Editing a minibinder against ribose 5-phosphate isomerase B

The target is bacterial ribose 5-phosphate isomerase B.

Target sequence: MNIIIASDHAGYNLKENIKKNISKFNLNIKDVGCYSNDSVDYPVYAHKLIKEFTLNKYNFGILICGTGNGIAMTANKYKDIRAAVCWNNEIAKLVKKHNNANILCLPARFISLEMANKIINNFINSDFEGGRHLKRIKKINK

Starting binder sequence: SEAERLVERFLATRDPELLKRLGELGEKSPANERVYNYVVGRIFAPQLDSMSPSAFMRRVRELLAQ

Folding the sequences together gives this model.
């Protein structure tokens, strides 16, 4: 499984703790920043992640900021990117099942590490349902 | 099945090489991919790992059969 991850400073600690849970298993997780708690601009890291995501094969990306909204808005400027903010298990399932999200956005100020890990588990283990949902997502890009 | 044996050994040892081999099986088969994704999801969320090894393997067998 190939995962790419990035955050601004508000998401930095959550990002590092997510990586810590899995570092011993040699899973392919690429971290493209940020690299400290120092204040940074979330669009920089959203652009960095999406450019890498489109150049190489990844199963999905993870973007983290305070509310998840700004980093999701930036990612959604790219055609074929479906970034969705998730704050609980049910939303994590539905953004995959109904919306075929390829970028998972996490609101670091509003969820625990335990919730973030549950969200990631639910996202990995949910499948896109297709059918009427495919018709709807095709209308996202004009 | 080979996927079942790899998961059983992984649960007993937590050896990253067994997870890597399971991922390789998942690239060749949708059933093995579902099992690989299930194991990876539980690695992300170890706090959810209250399930007994036998219950875990029952779920693995269900995913292989679907």
């Amino acid at each position: 499984m190939n995962i790419i991850i990035a955050s601004d400073h508000a998401g930095y600690n959550l990002k590092e703790n997510i990586k810590k849970n899995i570092s011993k298993f040699n899973l392919n997780i690429k971290d493209v920043g940020c690299y400290s708690n120092d204040s940074v601009d979330y669009p920089v890291y959203a652009h960095k992640l999406i450019k890498e995501f489109t150049l190489n094969k990844y199963n999905f990306g993870i973007l983290i900021c305070g509310t998840g909204n700004g980093i999701a808005m930036t990612a959604n400027k790219y055609k074929d990117i479906r970034a969705a903010v998730c704050w609980n298990n049910e939303i994590a399932k539905l953004v995959k099942k109904h919306n075929n999200a390829n970028i998972l956005c996490l609101p670091a100020r509003f969820i625990s590490l335990e919730m973030a890990n549950k969200i990631i588990n639910n996202f990995i283990n949910s499948d896109f349902e297709g059918g009427r949902h495919l018709k709807r997502i095709k209308k996202i890009n004009k | 099945s080979e996927a079942e044996r790899l998961v059983e050994r992984f649960l007993a040892t937590r050896d990253p090489e067994l997870l890597k081999r399971l991922g390789e099986l998942g690239e060749k088969s949708p059933a093995n991919e579902r099992v690989y994704n299930y194991v990876v999801g539980r690695i992300f969320a170890p706090q959810l790992d209250s399930m007994s090894p036998s219950a875990f393997m029952r779920r693995v067998r269900e995913l292989l059969a679907q």

Nothing here was measured experimentally; all structures and effects on binding are computational predictions.

The first trial, Leu48Gln, scores far below the parent sequence, which at this point is the starting design. Leu48 sits in a binder loop and packs against the target's Lys118, and with glutamine there the binder has no reliable pose. The switch to an amide probably takes away a useful nonpolar surface.

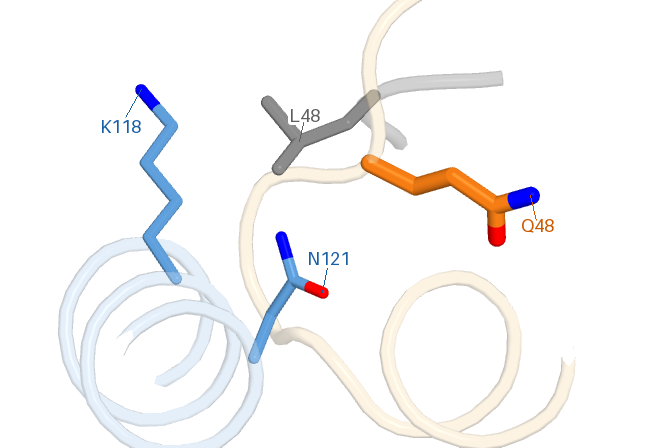
Leu48Gln laid onto the earlier pose near target Lys118 and Asn121, with the old side chain gray, the new one orange and target residues blue. The close-ups each come from a single predicted structure, whose polar contacts are dashed; the text counts only contacts that most of the models share.

Phe44Pro is computed to be strongly unfavorable. From the binder's third helix, Phe44 reaches into a hydrophobic pocket made by the target's Ile3, Ile18, Ile22, Ile120 and Ile124, while its backbone hydrogen-bonds to target Asn21 and Asn117. The variant cannot be placed with confidence. Proline is likely too small to fill the pocket and may also distort the helix.

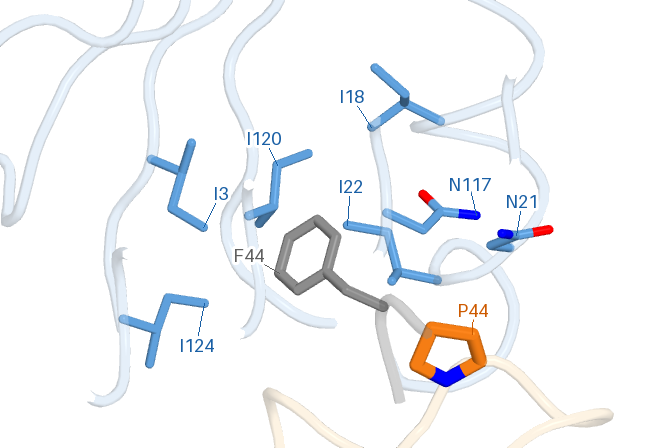
Phe44Pro laid onto the earlier pose, among target Ile3, Ile18, Ile22, Ile120 and Ile124.

In trial 3, Tyr36Phe is expected to hurt. Tyr36, also in the third helix, lies against the target's Met1 and hydrogen-bonds to its backbone. Phenylalanine keeps the ring but lacks the hydroxyl, and the pose becomes uncertain, which suggests that the hydrogen bond helps hold the binder in place.

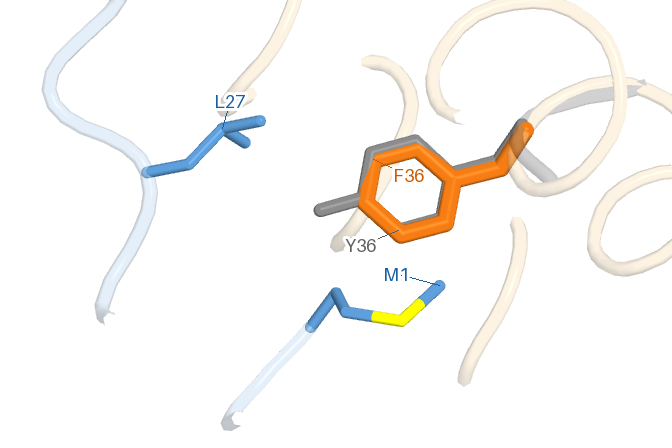
Tyr36Phe beside target Met1 and Leu27.

Ile43Leu scores about level with the parent sequence and is not kept. Ile43, in the same helix, touches the target's Ile22 and Phe25, whereas leucine touches only Phe25. An aliphatic side chain of the same size seems to serve about as well, even without the Ile22 contact.

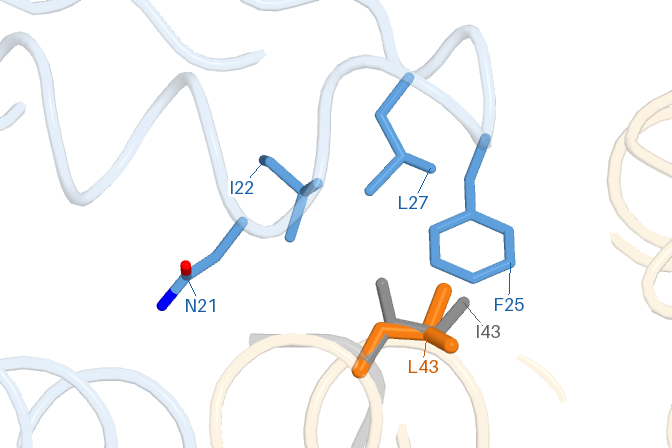
Ile43Leu with target Asn21, Ile22, Phe25 and Leu27.

With Gly41Gln, the binder is predicted to bind far more weakly. Gly41 just grazes the target's Asn121, Ile124 and Asn125, and the glutamine variant finds no dependable pose. The binder's third helix probably runs so close to the target here that a long side chain has nowhere to go.

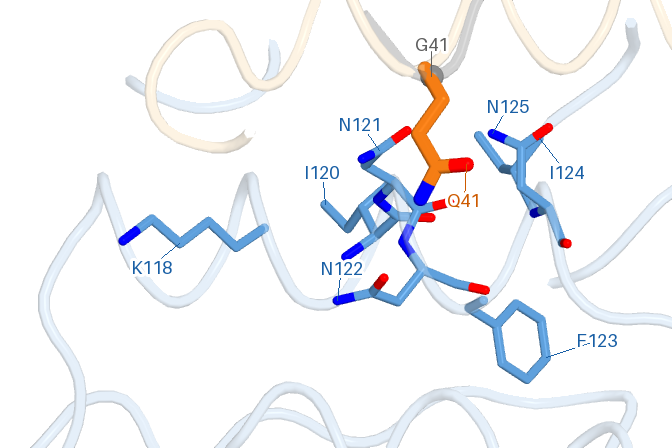
Gly41Gln laid onto the earlier pose, facing target Asn121, Ile124, Asn125 and their neighbors.

Trial 6, Arg42Met, is computed to be favorable, and the variant becomes the parent sequence. Both side chains at this third-helix position only brush the target's Asn121. Nearby, the binder's Ala45 moves from target Asn117 to Asn121, and Phe44 loses its Ile18 contact and its backbone hydrogen bond to Asn21. These shifts do not explain the gain, though shedding a positive charge may suit a lysine-rich target.

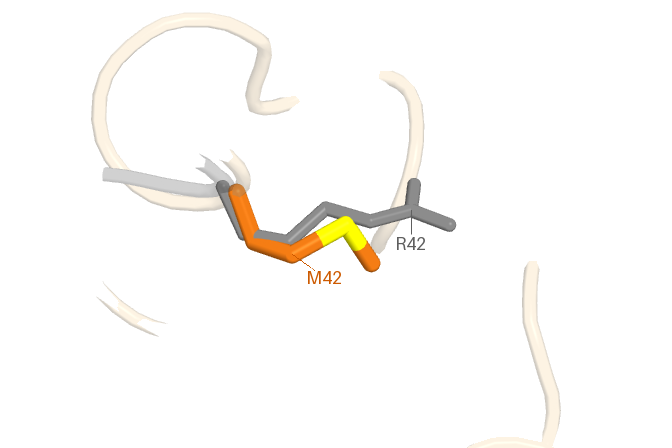
Arg42Met, with no target residue close enough to be drawn.

Ile43Phe scores far below the new parent sequence. Isoleucine here now contacts only the target's Phe25, and phenylalanine adds Leu27. However, the neighboring Phe44 loses its contact with target Ile3 and its backbone hydrogen bond to Asn117. The larger ring appears to win its extra contact by unseating Phe44.

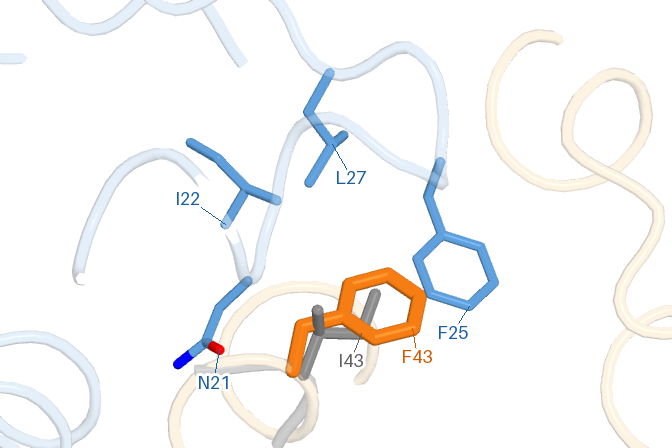
Ile43Phe with target Asn21, Ile22, Phe25 and Leu27.

For Pro46Gln, the prediction is much tighter binding, and the edit is carried forward alongside Met42. Pro46, in the loop after the third helix, has no lasting contact with the target. Glutamine lies against the target's Asn21 and hydrogen-bonds to it, a natural pairing of amides. The binder's Phe44 also regains target Ile18, and Leu48 now rests on Phe25. The benefit may come both from the new bond and from the loop settling differently without proline.

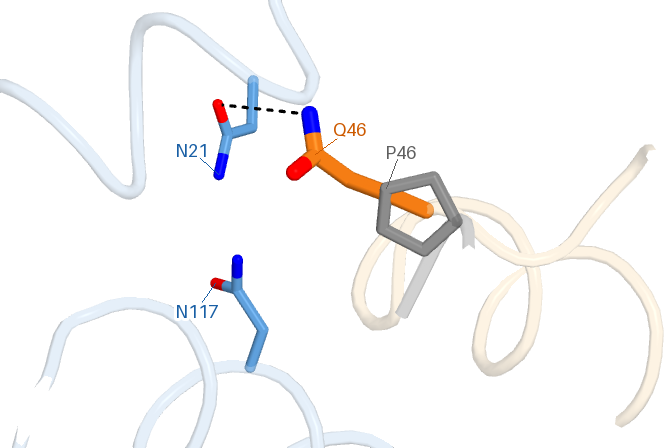
Pro46Gln near target Asn21 and Asn117.

In trial 9, Phe44Ile is expected to hurt badly. Isoleucine still touches the target's Ile22 and Ile120, leans on Asn117 and keeps the backbone hydrogen bond to it, but no longer reaches Ile3, Ile18 or Ile124. The binder's Gly41 gains a backbone hydrogen bond to target Asn121, while Leu48 comes off Phe25. Being hydrophobic is apparently not enough, as the pocket seems to need the ring's size and reach.

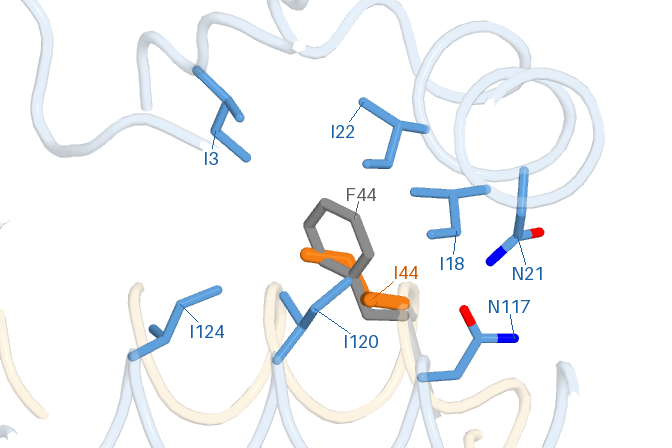
Phe44Ile among target Ile3, Ile18, Ile22, Asn117, Ile120 and Ile124.

Phe44Gln also falls far below the parent sequence in score, and no pose is convincing. The edit offers a polar amide to a pocket lined with the target's isoleucines, where it would have little to hydrogen-bond with. Like proline and isoleucine, it probably cannot fill the space that the phenyl ring occupies.

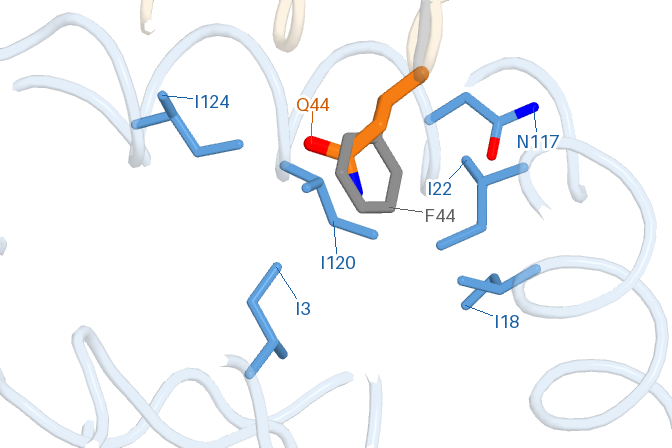
Phe44Gln laid onto the earlier pose, among target Ile3, Ile18, Ile22, Ile120 and Ile124.

Ile43Thr is computed to be unfavorable. In the current parent sequence, Ile43 contacts both Ile22 and Phe25 of the target. Threonine keeps only Phe25, and the binder's Pro16 loses touch with target Asn26. Leucine gave up Ile22 at no evident cost, so threonine's smaller size and polar hydroxyl are the likelier problem.

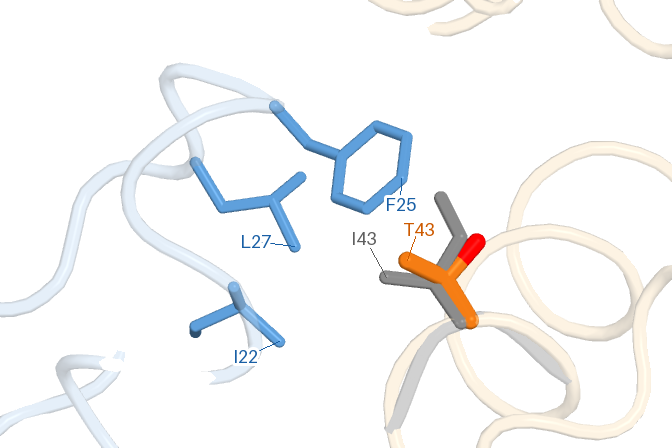
Ile43Thr with target Ile22, Phe25 and Leu27.

In trial 12, Val40Leu is predicted to bind more weakly. Either residue packs from the third helix against the target's Met1 and Leu27, but with leucine the binder's Tyr36 loses its hydrogen bond to the Met1 backbone. The extra bulk may nudge Met1 out of position. This agrees with Tyr36Phe in pointing to that bond as useful.

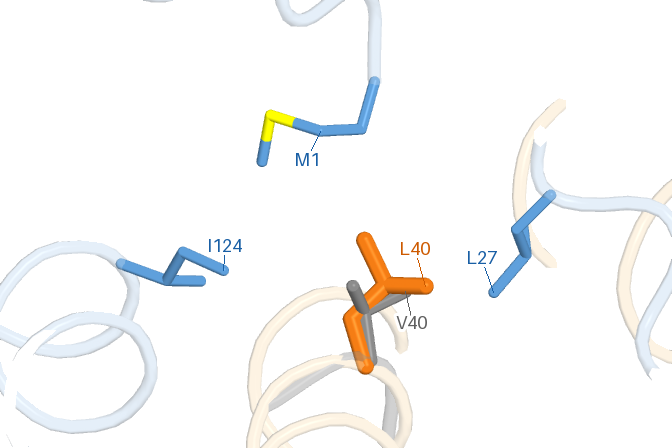
Val40Leu with target Met1, Leu27 and Ile124.

Tyr38Glu scores below the parent sequence. This third-helix position hydrogen-bonds to the target's Asn125 through its backbone, and glutamate preserves that bond. The contacts therefore leave the drop unexplained; the ring may matter to the binder's own packing.

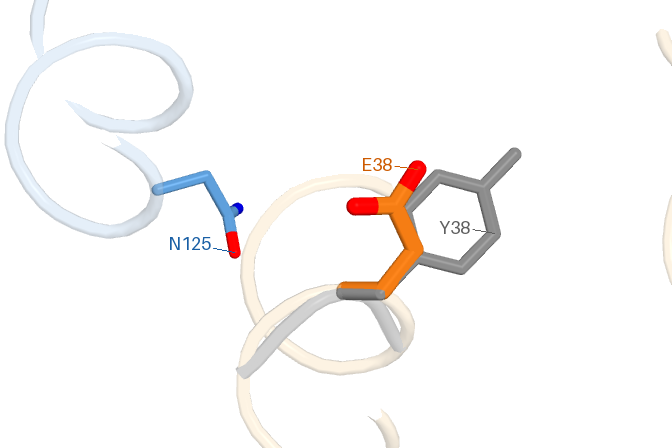
Tyr38Glu beside target Asn125.

Gln47Glu is expected to help, and it joins Met42 and Gln46 in the parent sequence. Before and after the edit, this loop residue makes only glancing contact with the target's Lys118. A negative charge near that lysine could provide some electrostatic attraction, although no salt bridge appears in the model.

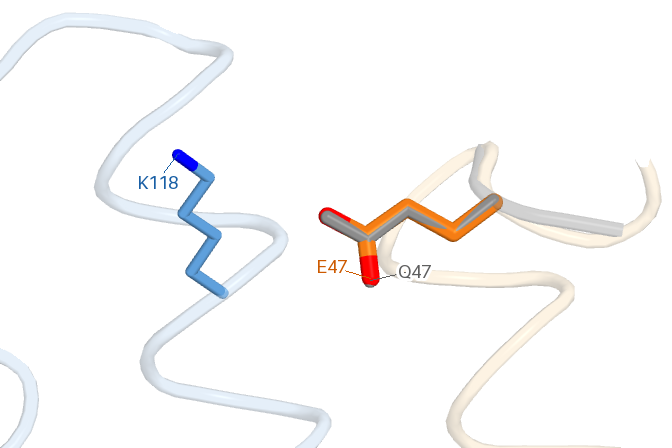
Gln47Glu near target Lys118.

In trial 15, Tyr38Phe is computed to be roughly neutral, so tyrosine stays. The backbone hydrogen bond to the target's Asn125 is unchanged. The hydroxyl seems dispensable here, unlike that of the binder's Tyr36, which has a partner on the target.

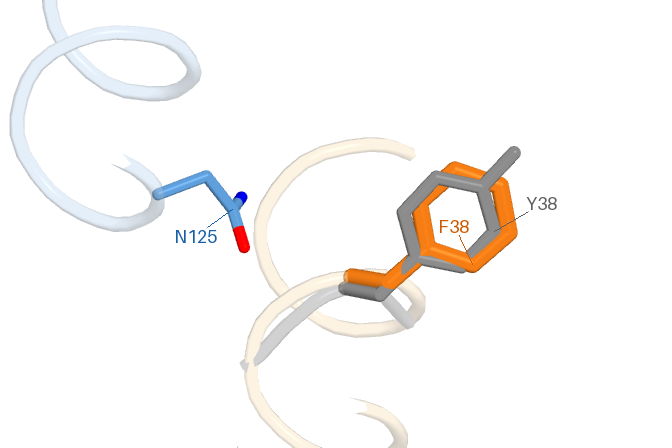
Tyr38Phe beside target Asn125.

Tyr38Gln is predicted to weaken binding, again with the backbone bond to target Asn125 intact. Since neutral glutamine and charged glutamate both do worse while phenylalanine holds level, the missing aromatic ring is a better explanation than charge. The interface contacts do not reveal what the ring does.

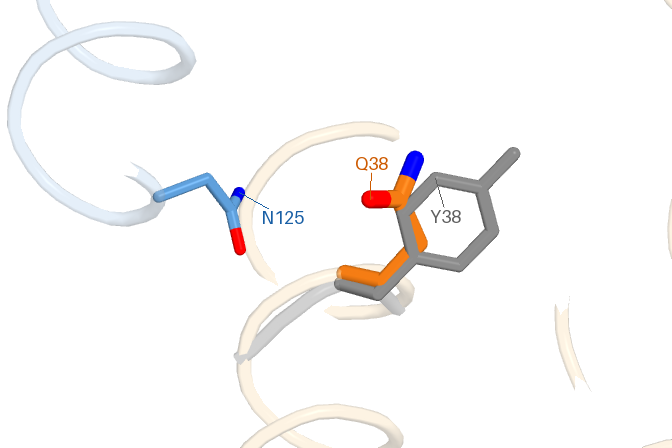
Tyr38Gln beside target Asn125.

Leu48Glu is computed to be highly unfavorable. Leu48 now packs against the target's Phe25, which glutamate scarcely reaches. The binder's Arg14 also loses Phe25, and Ile43 loses target Ile22. Taken with Leu48Gln, this suggests that the position needs a nonpolar side chain, even though the residue next to it benefits from an acid.

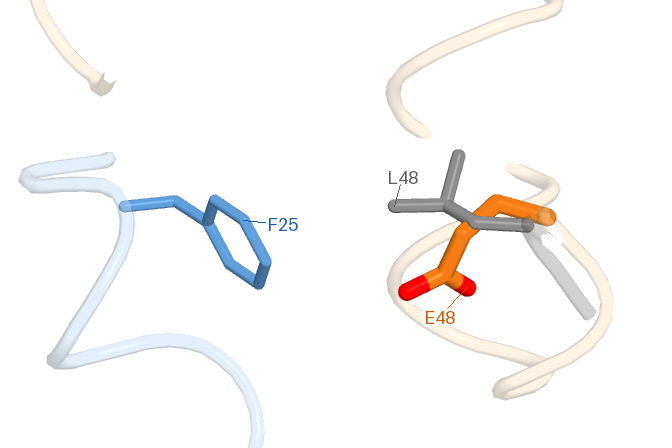
Leu48Glu beside target Phe25.

With Phe10Lys, the design scores far below the parent sequence. Phe10, in the binder's first helix, packs on the target's Phe25. Lysine makes no persistent contact with the target, and Pro16 in the binder's second helix loses Phe25 too. A flexible, charged side chain probably breaks up the nonpolar cluster around that ring.

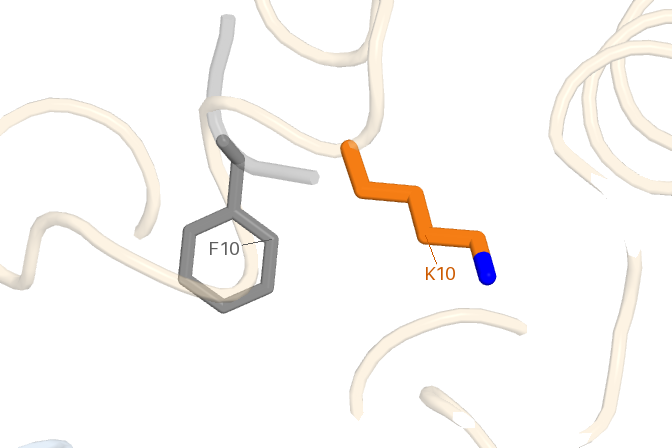
Phe10Lys, with the old binder laid onto the new pose and no target residue close enough to be drawn.

The best design overall is Arg42Met/Pro46Gln/Gln47Glu. It scores far above the starting design, and its interface is predicted with confidence.

Final binder sequence: SEAERLVERFLATRDPELLKRLGELGEKSPANERVYNYVVGMIFAQELDSMSPSAFMRRVRELLAQ

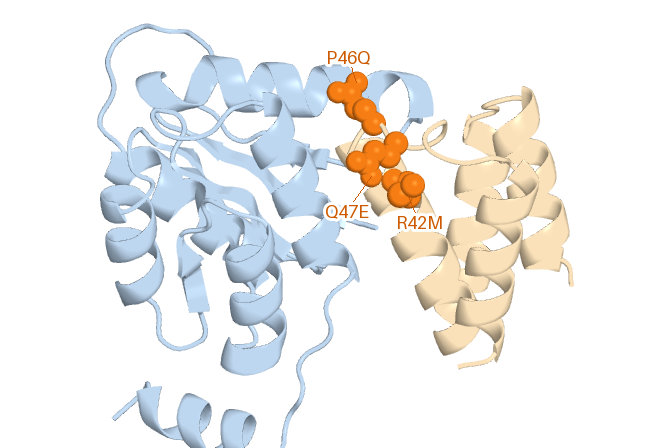
The whole final complex, with the target pale blue, the binder pale orange and the side chains of Arg42Met/Pro46Gln/Gln47Glu as orange spheres.

The predictions favor a binder that satisfies two hydrophobic features of this target. The pocket formed by target Ile3, Ile18, Ile22, Ile120 and Ile124 prefers phenylalanine at binder position 44 to every replacement tried. The target's Phe25 is best surrounded by nonpolar groups: phenylalanine at binder position 10, leucine at 48 and a medium-sized aliphatic residue such as isoleucine or leucine at 43, with Arg14 and Pro16 also in contact.

Around that core, the predictions favor a binder Tyr36 that hydrogen-bonds to the target's Met1 backbone, a compact Val40 beside it, and glycine at 41 where the third helix passes close to the target. They also favor glutamine at 46 to pair with target Asn21, glutamate at 47 near target Lys118 and, for less clear reasons, an aromatic ring at 38 and methionine over arginine at 42. The changes they disfavor are smaller or polar side chains at binder position 44, polar or charged ones at 10, 43 and 48, added bulk at 40, 41 and 43, and loss of the Tyr36 hydroxyl.